# Fitting a helical minibinder to an AtuA-like ferredoxin-fold protein

How can one small protein cover a surface that is greasy in some places and charged in others? That is the problem posed by this site on an AtuA-like ferredoxin-fold domain-containing protein, whose strands and loops mix hydrophobic side chains with acids, bases and exposed backbone.

Target sequence: MGATLRVADIAHGRSGDKGDICNVGIVAYDRAGYELLCRELTEEKVAAHFGDLVRGAVTRYELPGIISLNFVLTGALDGGGTQSLRSDHLGKTMYAWLLRMELPDDPGVTRYPSGPEAEVRA

Starting binder: DRLTGLRLLLAGEVFEFIELVLPFKRIFNDPEVRKKAEKALKKLFKEVNDVDPDEKSLRKLMKKIQKFRKEAEEEYEEFMGEFDDDDDDDDD

Modelled complex:
Amino acid sequence: MGATLRVADIAHGRSGDKGDICNVGIVAYDRAGYELLCRELTEEKVAAHFGDLVRGAVTRYELPGIISLNFVLTGALDGGGTQSLRSDHLGKTMYAWLLRMELPDDPGVTRYPSGPEAEVRA
Amino acid sequence: DRLTGLRLLLAGEVFEFIELVLPFKRIFNDPEVRKKAEKALKKLFKEVNDVDPDEKSLRKLMKKIQKFRKEAEEEYEEFMGEFDDDDDDDDD
């Protein structure tokens, strides 16, 4: 009930990579969630969240027609976390790190903590 | 929800296309290849943002993206093969 609002509560995620370029797609469950994501997931905040995992730039692409964002990360995964994740799998799991970002509580959004997130875990 | 599933599938196709096309902008030193990739992304974003939110329109766009992604994948494999003397004879 009073749990911290996270990106995962209002969006589905997926990511992938080719070379040192990773793209992290975030698909909101509804329009209100999408609007909150647009306000809060700025390129600066996302870059800070990933920290050293992204040595290049974070570029945000907005896809309002599918209520989605895609973050393109350059210089990603180089010399990455062998202590926590294999570098050859980090590109496919970067979305999970983004889904953990905390968001300001917003009474105008609906939380979906159980349903659509199951597809991401499977 | 009748349209939610289609929207999720379409988003997946869009993200796969972005993933495939982005290296053309970064890896290849040919300015024409980079320009072509930029135009493809710009066109994709416009079509996705302009699509009518009905089943027929979403399915039509998804098939179009799938076709473009398949063609781009073949071109990507050819470009990567040019570094290794690719002998692929498929012209499609």
């Amino acid at each position: 009930m009073g749990a911290t609002l996270r990106v995962a509560d209002i969006a589905h995620g997926r990511s992938g990579d080719k070379g040192d370029i990773c793209n992290v797609g975030i698909v909101a469950y509804d329009r209100a969630g999408y609007e909150l994501l647009c306000r809060e997931l700025t390129e600066e905040k996302v870059a800070a969240h990933f920290g050293d995992l992204v040595r290049g730039a974070v570029t945000r692409y907005e896809l309002p027609g599918i209520i989605s964002l895609n973050f393109v990360l350059t210089g990603a995964l180089d010399g990455g976390g062998t202590q926590s994740l294999r570098s050859d799998h980090l590109g496919k799991t970067m979305y999970a790190w983004l889904l953990r970002m905390e968001l300001p509580d917003d009474p105008g959004v609906t939380r979906y903590p159980s349903g659509p997130e199951a597809e991401v875990r499977a | 929800d009748r349209l939610t599933g289609l929207r999720l599938l379409l988003a997946g196709e869009v993200f796969e296309f972005i993933e495939l096309v982005l290296p053309f902008k970064r890896i290849f030193n040919d300015p024409e290849v980079r320009k072509k990739a930029e135009k493809a992304l710009k066109k994709l974003f416009k079509e996705v943002n302009d699509v009518d939110p009905d089943e027929k329109s979403l399915r039509k766009l998804m098939k179009k993206i799938q076709k473009f992604r398949k063609e781009a994948e073949e071109e990507y494999e050819e470009f990567m093969g040019e570094f290794d003397d690719d002998d692929d004879d498929d012209d499609d």

Every structure and outcome here comes from computation, and none from an experiment. Each variant is compared with the parent sequence, the best design up to that point. Swaps are always in the binder, and the target's residues are marked as such.

## 1. What does T4→R + P23→F do?

Result: Predicted binding is stronger, and both helix 1 swaps join the parent sequence. T4 has no stable contact, whereas R4 hydrogen-bonds to the backbone of target Y29 and rests on target P116. F23 lies against target K18, as P23 does. The new reach may help, as may removing a proline from a helix, but the effects cannot be separated.

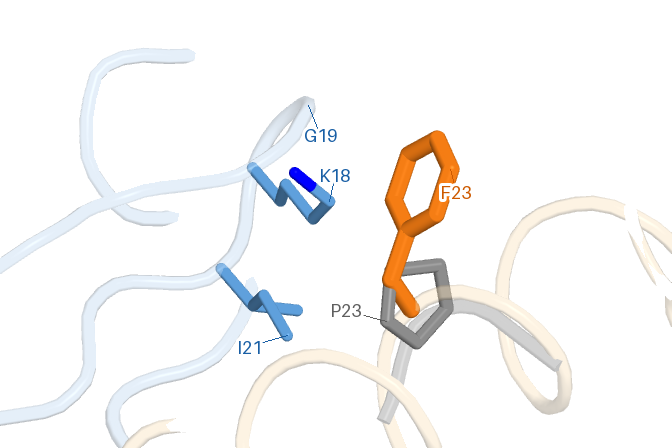
P23→F beside target K18, G19 and I21, with the old side chain gray, the new one orange and target residues blue. The close-ups each come from a single predicted structure, whose polar contacts are dashed; the text follows the consensus of the predictions, so the two can differ.

## 2. How does E16→W + E19→S + V51→Y fare?

Result: Predicted affinity decreases sharply, so the parent stays. In helix 1, W16 loses the salt bridge to target R14, and the short S19 gives up a hydrogen bond to the backbone of target D17. Loop position 51 only grazes the target either way. The lost polar contacts are a plausible cause.

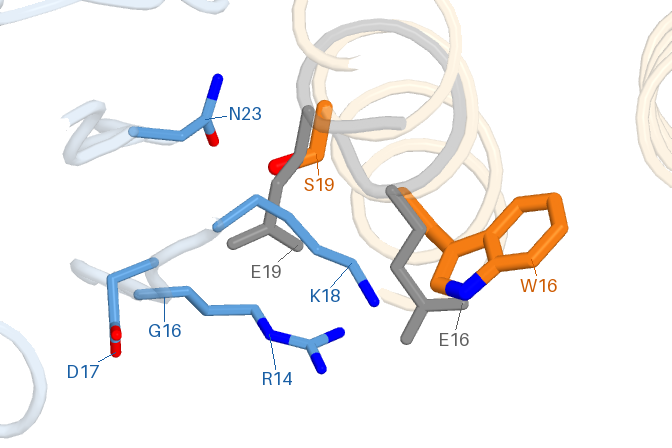
E19→S and E16→W near target R14, D17, K18 and N23.

## 3. What follows from F15→Q + E19→Y?

Result: This variant is a poorer predicted binder and is dropped. F15 spreads across target R14, G25, V27, S68 and N70, while Q15 hydrogen-bonds to target R14 and N23. Y19 adds bonds to the target backbone, yet these apparently cannot replace the ring's broad cover of the strands.

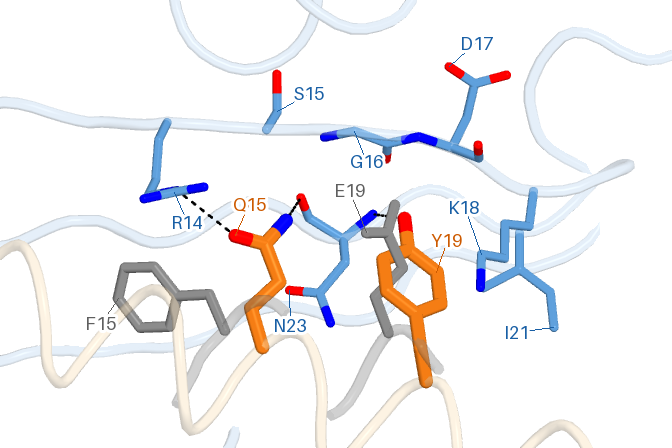
F15→Q and E19→Y among target R14, G16, D17, K18 and N23.

## 4. What about L8→V + F23→V + V51→I?

Result: Predicted binding is essentially unchanged, and the parent stands. The shorter V8 draws back from target H12 and V27, and I51 stays peripheral. V23 still meets target K18, now joined by binder L20, which suggests that position 23 need not be aromatic.

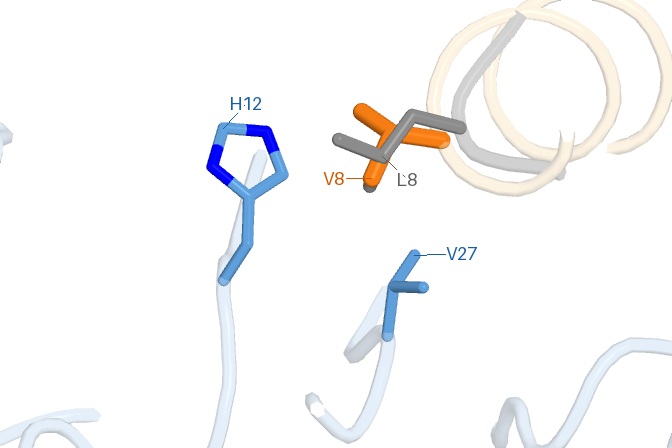
L8→V beside target H12 and V27.

## 5. How does A11→M + F15→L + R26→Y compare?

Result: Predicted affinity holds about level, and these helix 1 swaps are not kept. L15 covers less of the strands than F15, but M11 reaches target G25 and V27, perhaps filling the vacated space. Y26 replaces the salt bridge to target D20 with a hydrogen bond and stays against target I21.

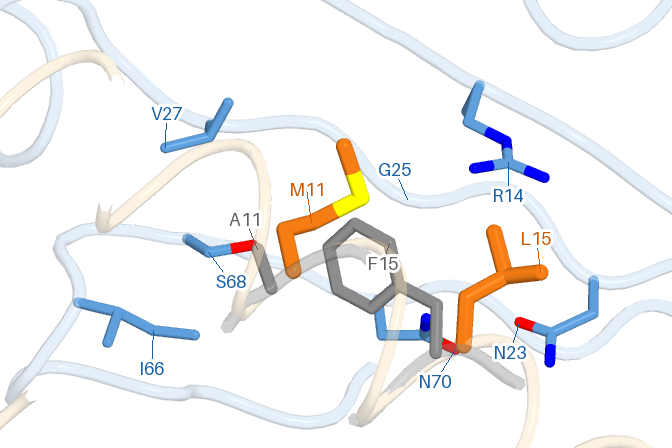
F15→L and A11→M with target R14, N23, G25 and V27.

## 6. What happens with E19→Y + R26→L?

Result: The variant is predicted to bind far more weakly and is discarded. L26 loses both the salt bridge to target D20 and the contact with target I21. Y19 touches target G16 and K18 but lacks the bond to the target D17 backbone. Since Y26 is tolerated in variant 5, position 26 may need a polar group, though neither swap is tested alone.

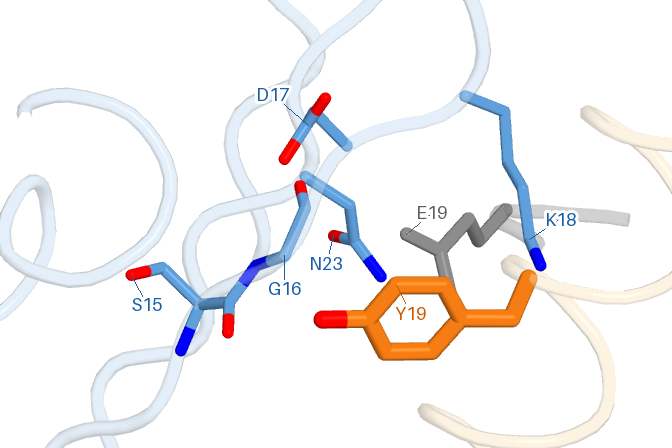
E19→Y near target G16, D17, K18 and N23.

## 7. Where does L8→R + E16→M + F45→Y lead?

Result: Predicted binding is much weaker, and the parent remains. R8 hydrogen-bonds to target H12 but leaves the hydrophobic target V27, while neutral M16 cannot form a salt bridge with target R14. In helix 2, Y45 keeps the contacts with target Y61 and L63. Adding a base and removing an acid near the target's arginine may be the cost.

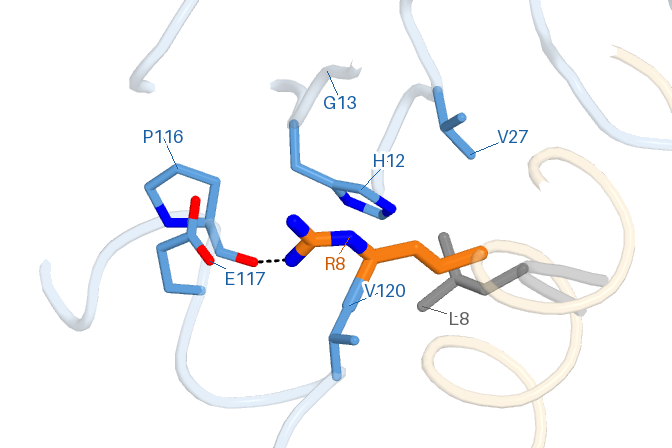
L8→R with target H12, V27, P116 and E117.

## 8. What is the effect of F15→Q + I18→Q?

Result: The pair is predicted to weaken binding and is set aside. Both glutamines find hydrogen bonds, Q15 with target R14 and N23, and Q18 with target N23 and N70. As in variant 3, however, the ring's cover disappears and binder V14 leaves target I66. Buried amides must shed water, so their new bonds may repay little.

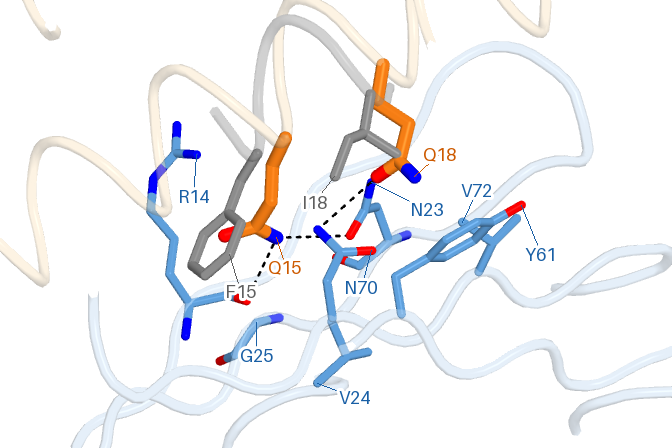
F15→Q and I18→Q facing target R14, N23, G25 and N70.

## 9. How does G12→A + L22→A fare?

Result: This variant is predicted to bind more tightly and becomes the parent. A12 settles against target R14, which glycine only brushes, and A22 still reaches target V72. Binder I18 and L41 both gain contact with target Y61. Alanine may steady helix 1 at position 12, or allow a closer fit at 22.

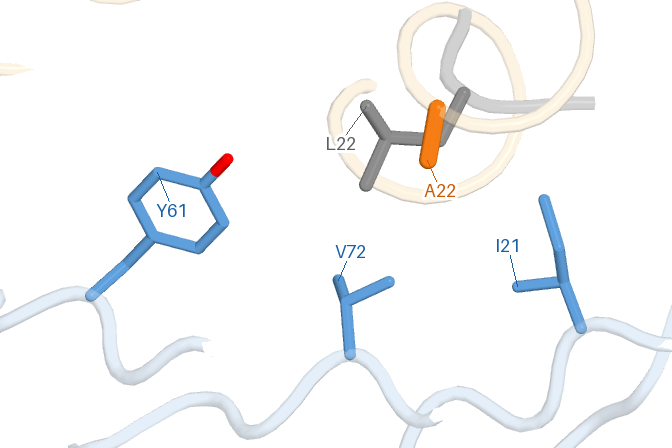
L22→A beside target I21, Y61 and V72.

## 10. What does R7→G + E19→D + V48→L do?

Result: It gives a far poorer predicted binder, which is rejected. In the parent, R7 of helix 1 and V48 of helix 2 both touch target I66, and E19 bonds to the target D17 backbone. The variant cannot be placed reliably on the target, so its contacts offer no explanation.

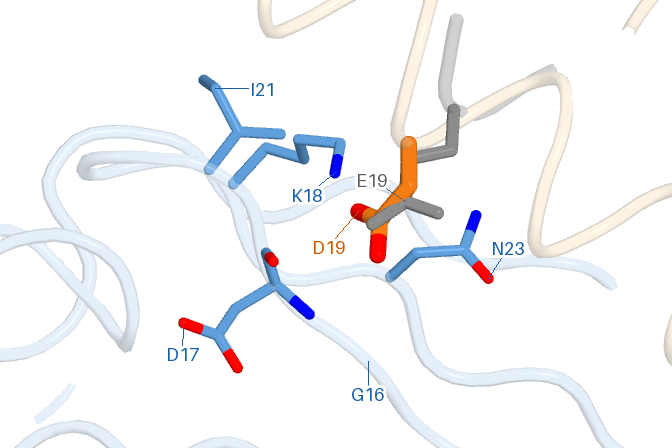
E19→D near target D17, K18 and N23.

## 11. What about E16→D + E19→G?

Result: Predicted affinity stays about the same, so the parent is retained. D16 forms a salt bridge with target R14, which E16 does not hold steadily in this parent. G19 gives up target D17 and K18. Either the gain offsets the loss, or E19's contacts matter little.

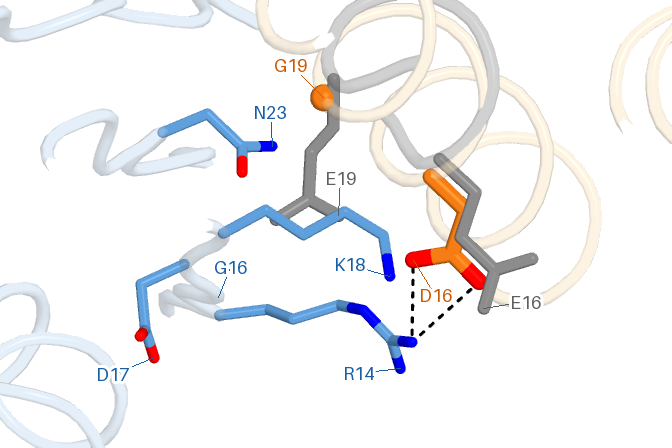
E19→G and E16→D with target R14, D17, K18 and N23.

## 12. What follows from L58→F + R69→Y + M80→K?

Result: Predicted affinity increases, and all three helix 3 swaps are carried forward. None of these positions holds a stable target contact before or after, though Y69 skims target K18. Binder E19 gains packing against target D17. The contacts hardly explain the result, which may reflect an indirect effect on the binder's fold.

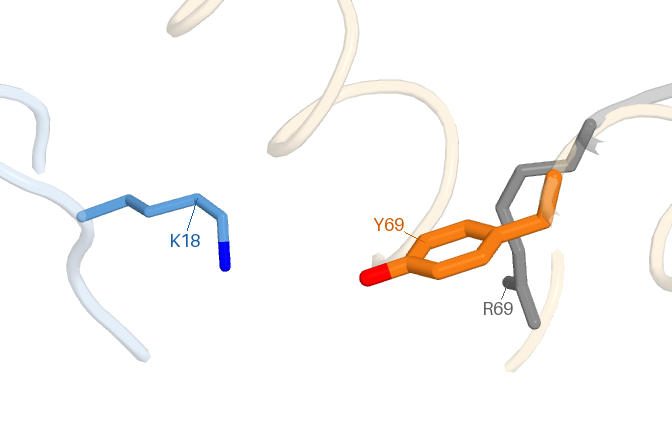
R69→Y beside target K18.

## 13. How does D50→A + G81→K compare?

Result: Predicted binding is much as before, and neither swap is kept. Position 50 in helix 2 and position 81 in helix 3 make no lasting target contact in either form, which fits the lack of change.

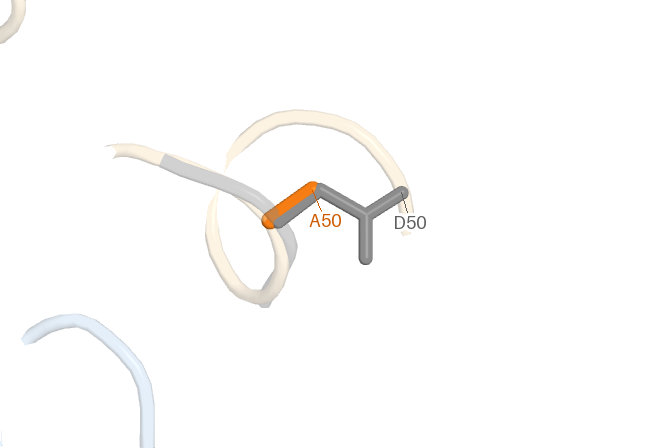
D50→A, with no target residue near enough to draw.

## 14. What happens with L10→M + E19→V?

Result: Predicted binding is weaker, and the parent stays. M10 keeps the contact with target I66. V19 still touches target D17, K18 and N23 but cannot make the backbone hydrogen bond. Binder V14 and A22 also lose target I66 and V72, respectively. Since G19 is tolerated in variant 11, looser packing along helix 1 may matter more than that bond.

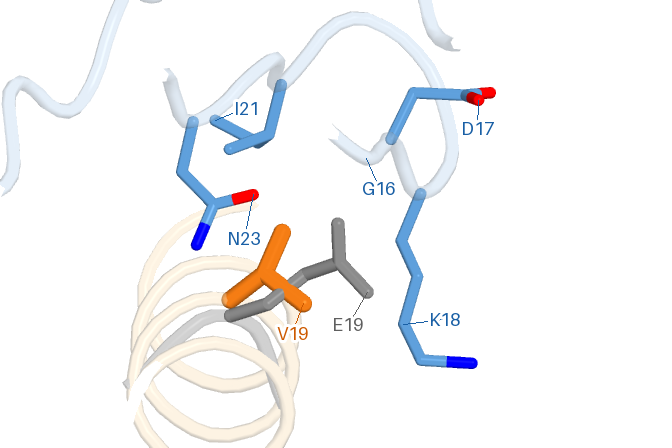
E19→V near target D17, K18 and N23.

## 15. Where does R4→A + F15→Y + E16→G lead?

Result: Predicted affinity decreases, and the variant is dropped. A4 no longer reaches target P116, and G16 loses the salt bridge to target R14. Y15 hydrogen-bonds to target S68 and the target I26 backbone but leaves target V27 and L63. Polarity at position 15 again seems a poor trade, although either side-chain truncation could contribute.

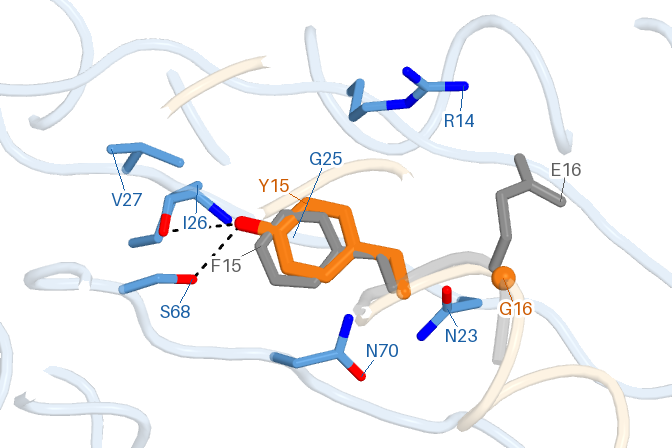
F15→Y and E16→G with target R14, I26, V27 and S68.

## 16. What is the effect of E19→K + L41→M?

Result: The variant is predicted to bind about as tightly as the parent and is not adopted. K19 loses the backbone hydrogen bond but still lies along target D17, K18 and N23. In helix 2, M41 keeps the contact with target Y61. The salt bridge from binder E16 to target R14 also disappears, so neither that bridge nor an acid at 19 appears indispensable.

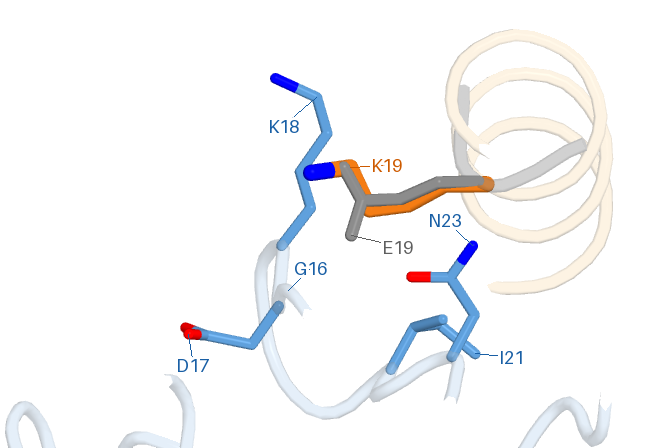
E19→K beside target D17, K18 and N23.

## Which design comes out ahead?

Variant 12 is the best overall, with a confidently modelled interface and far stronger predicted binding than the start. It carries T4→R + G12→A + L22→A + P23→F + L58→F + R69→Y + M80→K.

Final binder: DRLRGLRLLLAAEVFEFIELVAFFKRIFNDPEVRKKAEKALKKLFKEVNDVDPDEKSFRKLMKKIQKFYKEAEEEYEEFKGEFDDDDDDDDD

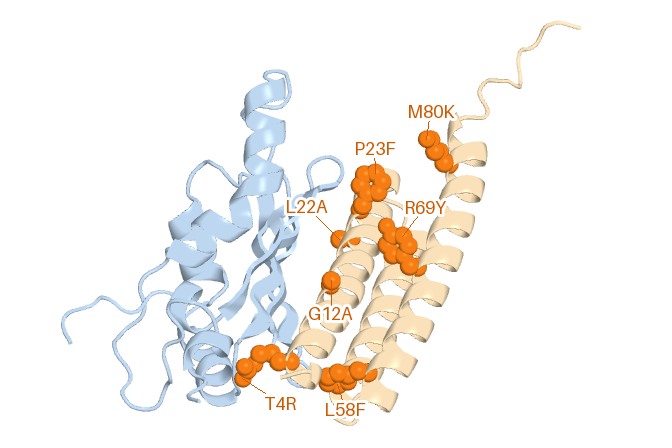
The final complex, with the target pale blue, the binder pale orange and side chains that differ from the start as orange spheres.

## What does this target want from a binder?

The predictions favor a hydrophobic helix face laid across the target's strands. Binder F15 is its center, flanked by L8 on target H12 and V27, and I18 on target Y61 and N70. Leucine at 15 is tolerated in a variant that also has M11. Binder R7, L10, V14 and V48 surround target I66, while binder L41 and F45 cover target Y61. Alanines at 12 and 22 are favored as a pair, as is arginine at 4 together with replacing the proline at 23.

At the polar edge, the predictions favor an acid at 16 near target R14, though its salt bridge comes and goes, and a long hydrogen-bond donor at 26 for target D20. Position 19 accepts glycine or lysine in some combinations, but no variant that replaces its glutamate improves predicted binding.

They disfavor polar side chains at 15, even ones that gain hydrogen bonds, and combinations that remove the acid at 16 or put leucine at 26. Because every variant combines swaps, these single-position preferences remain inferences.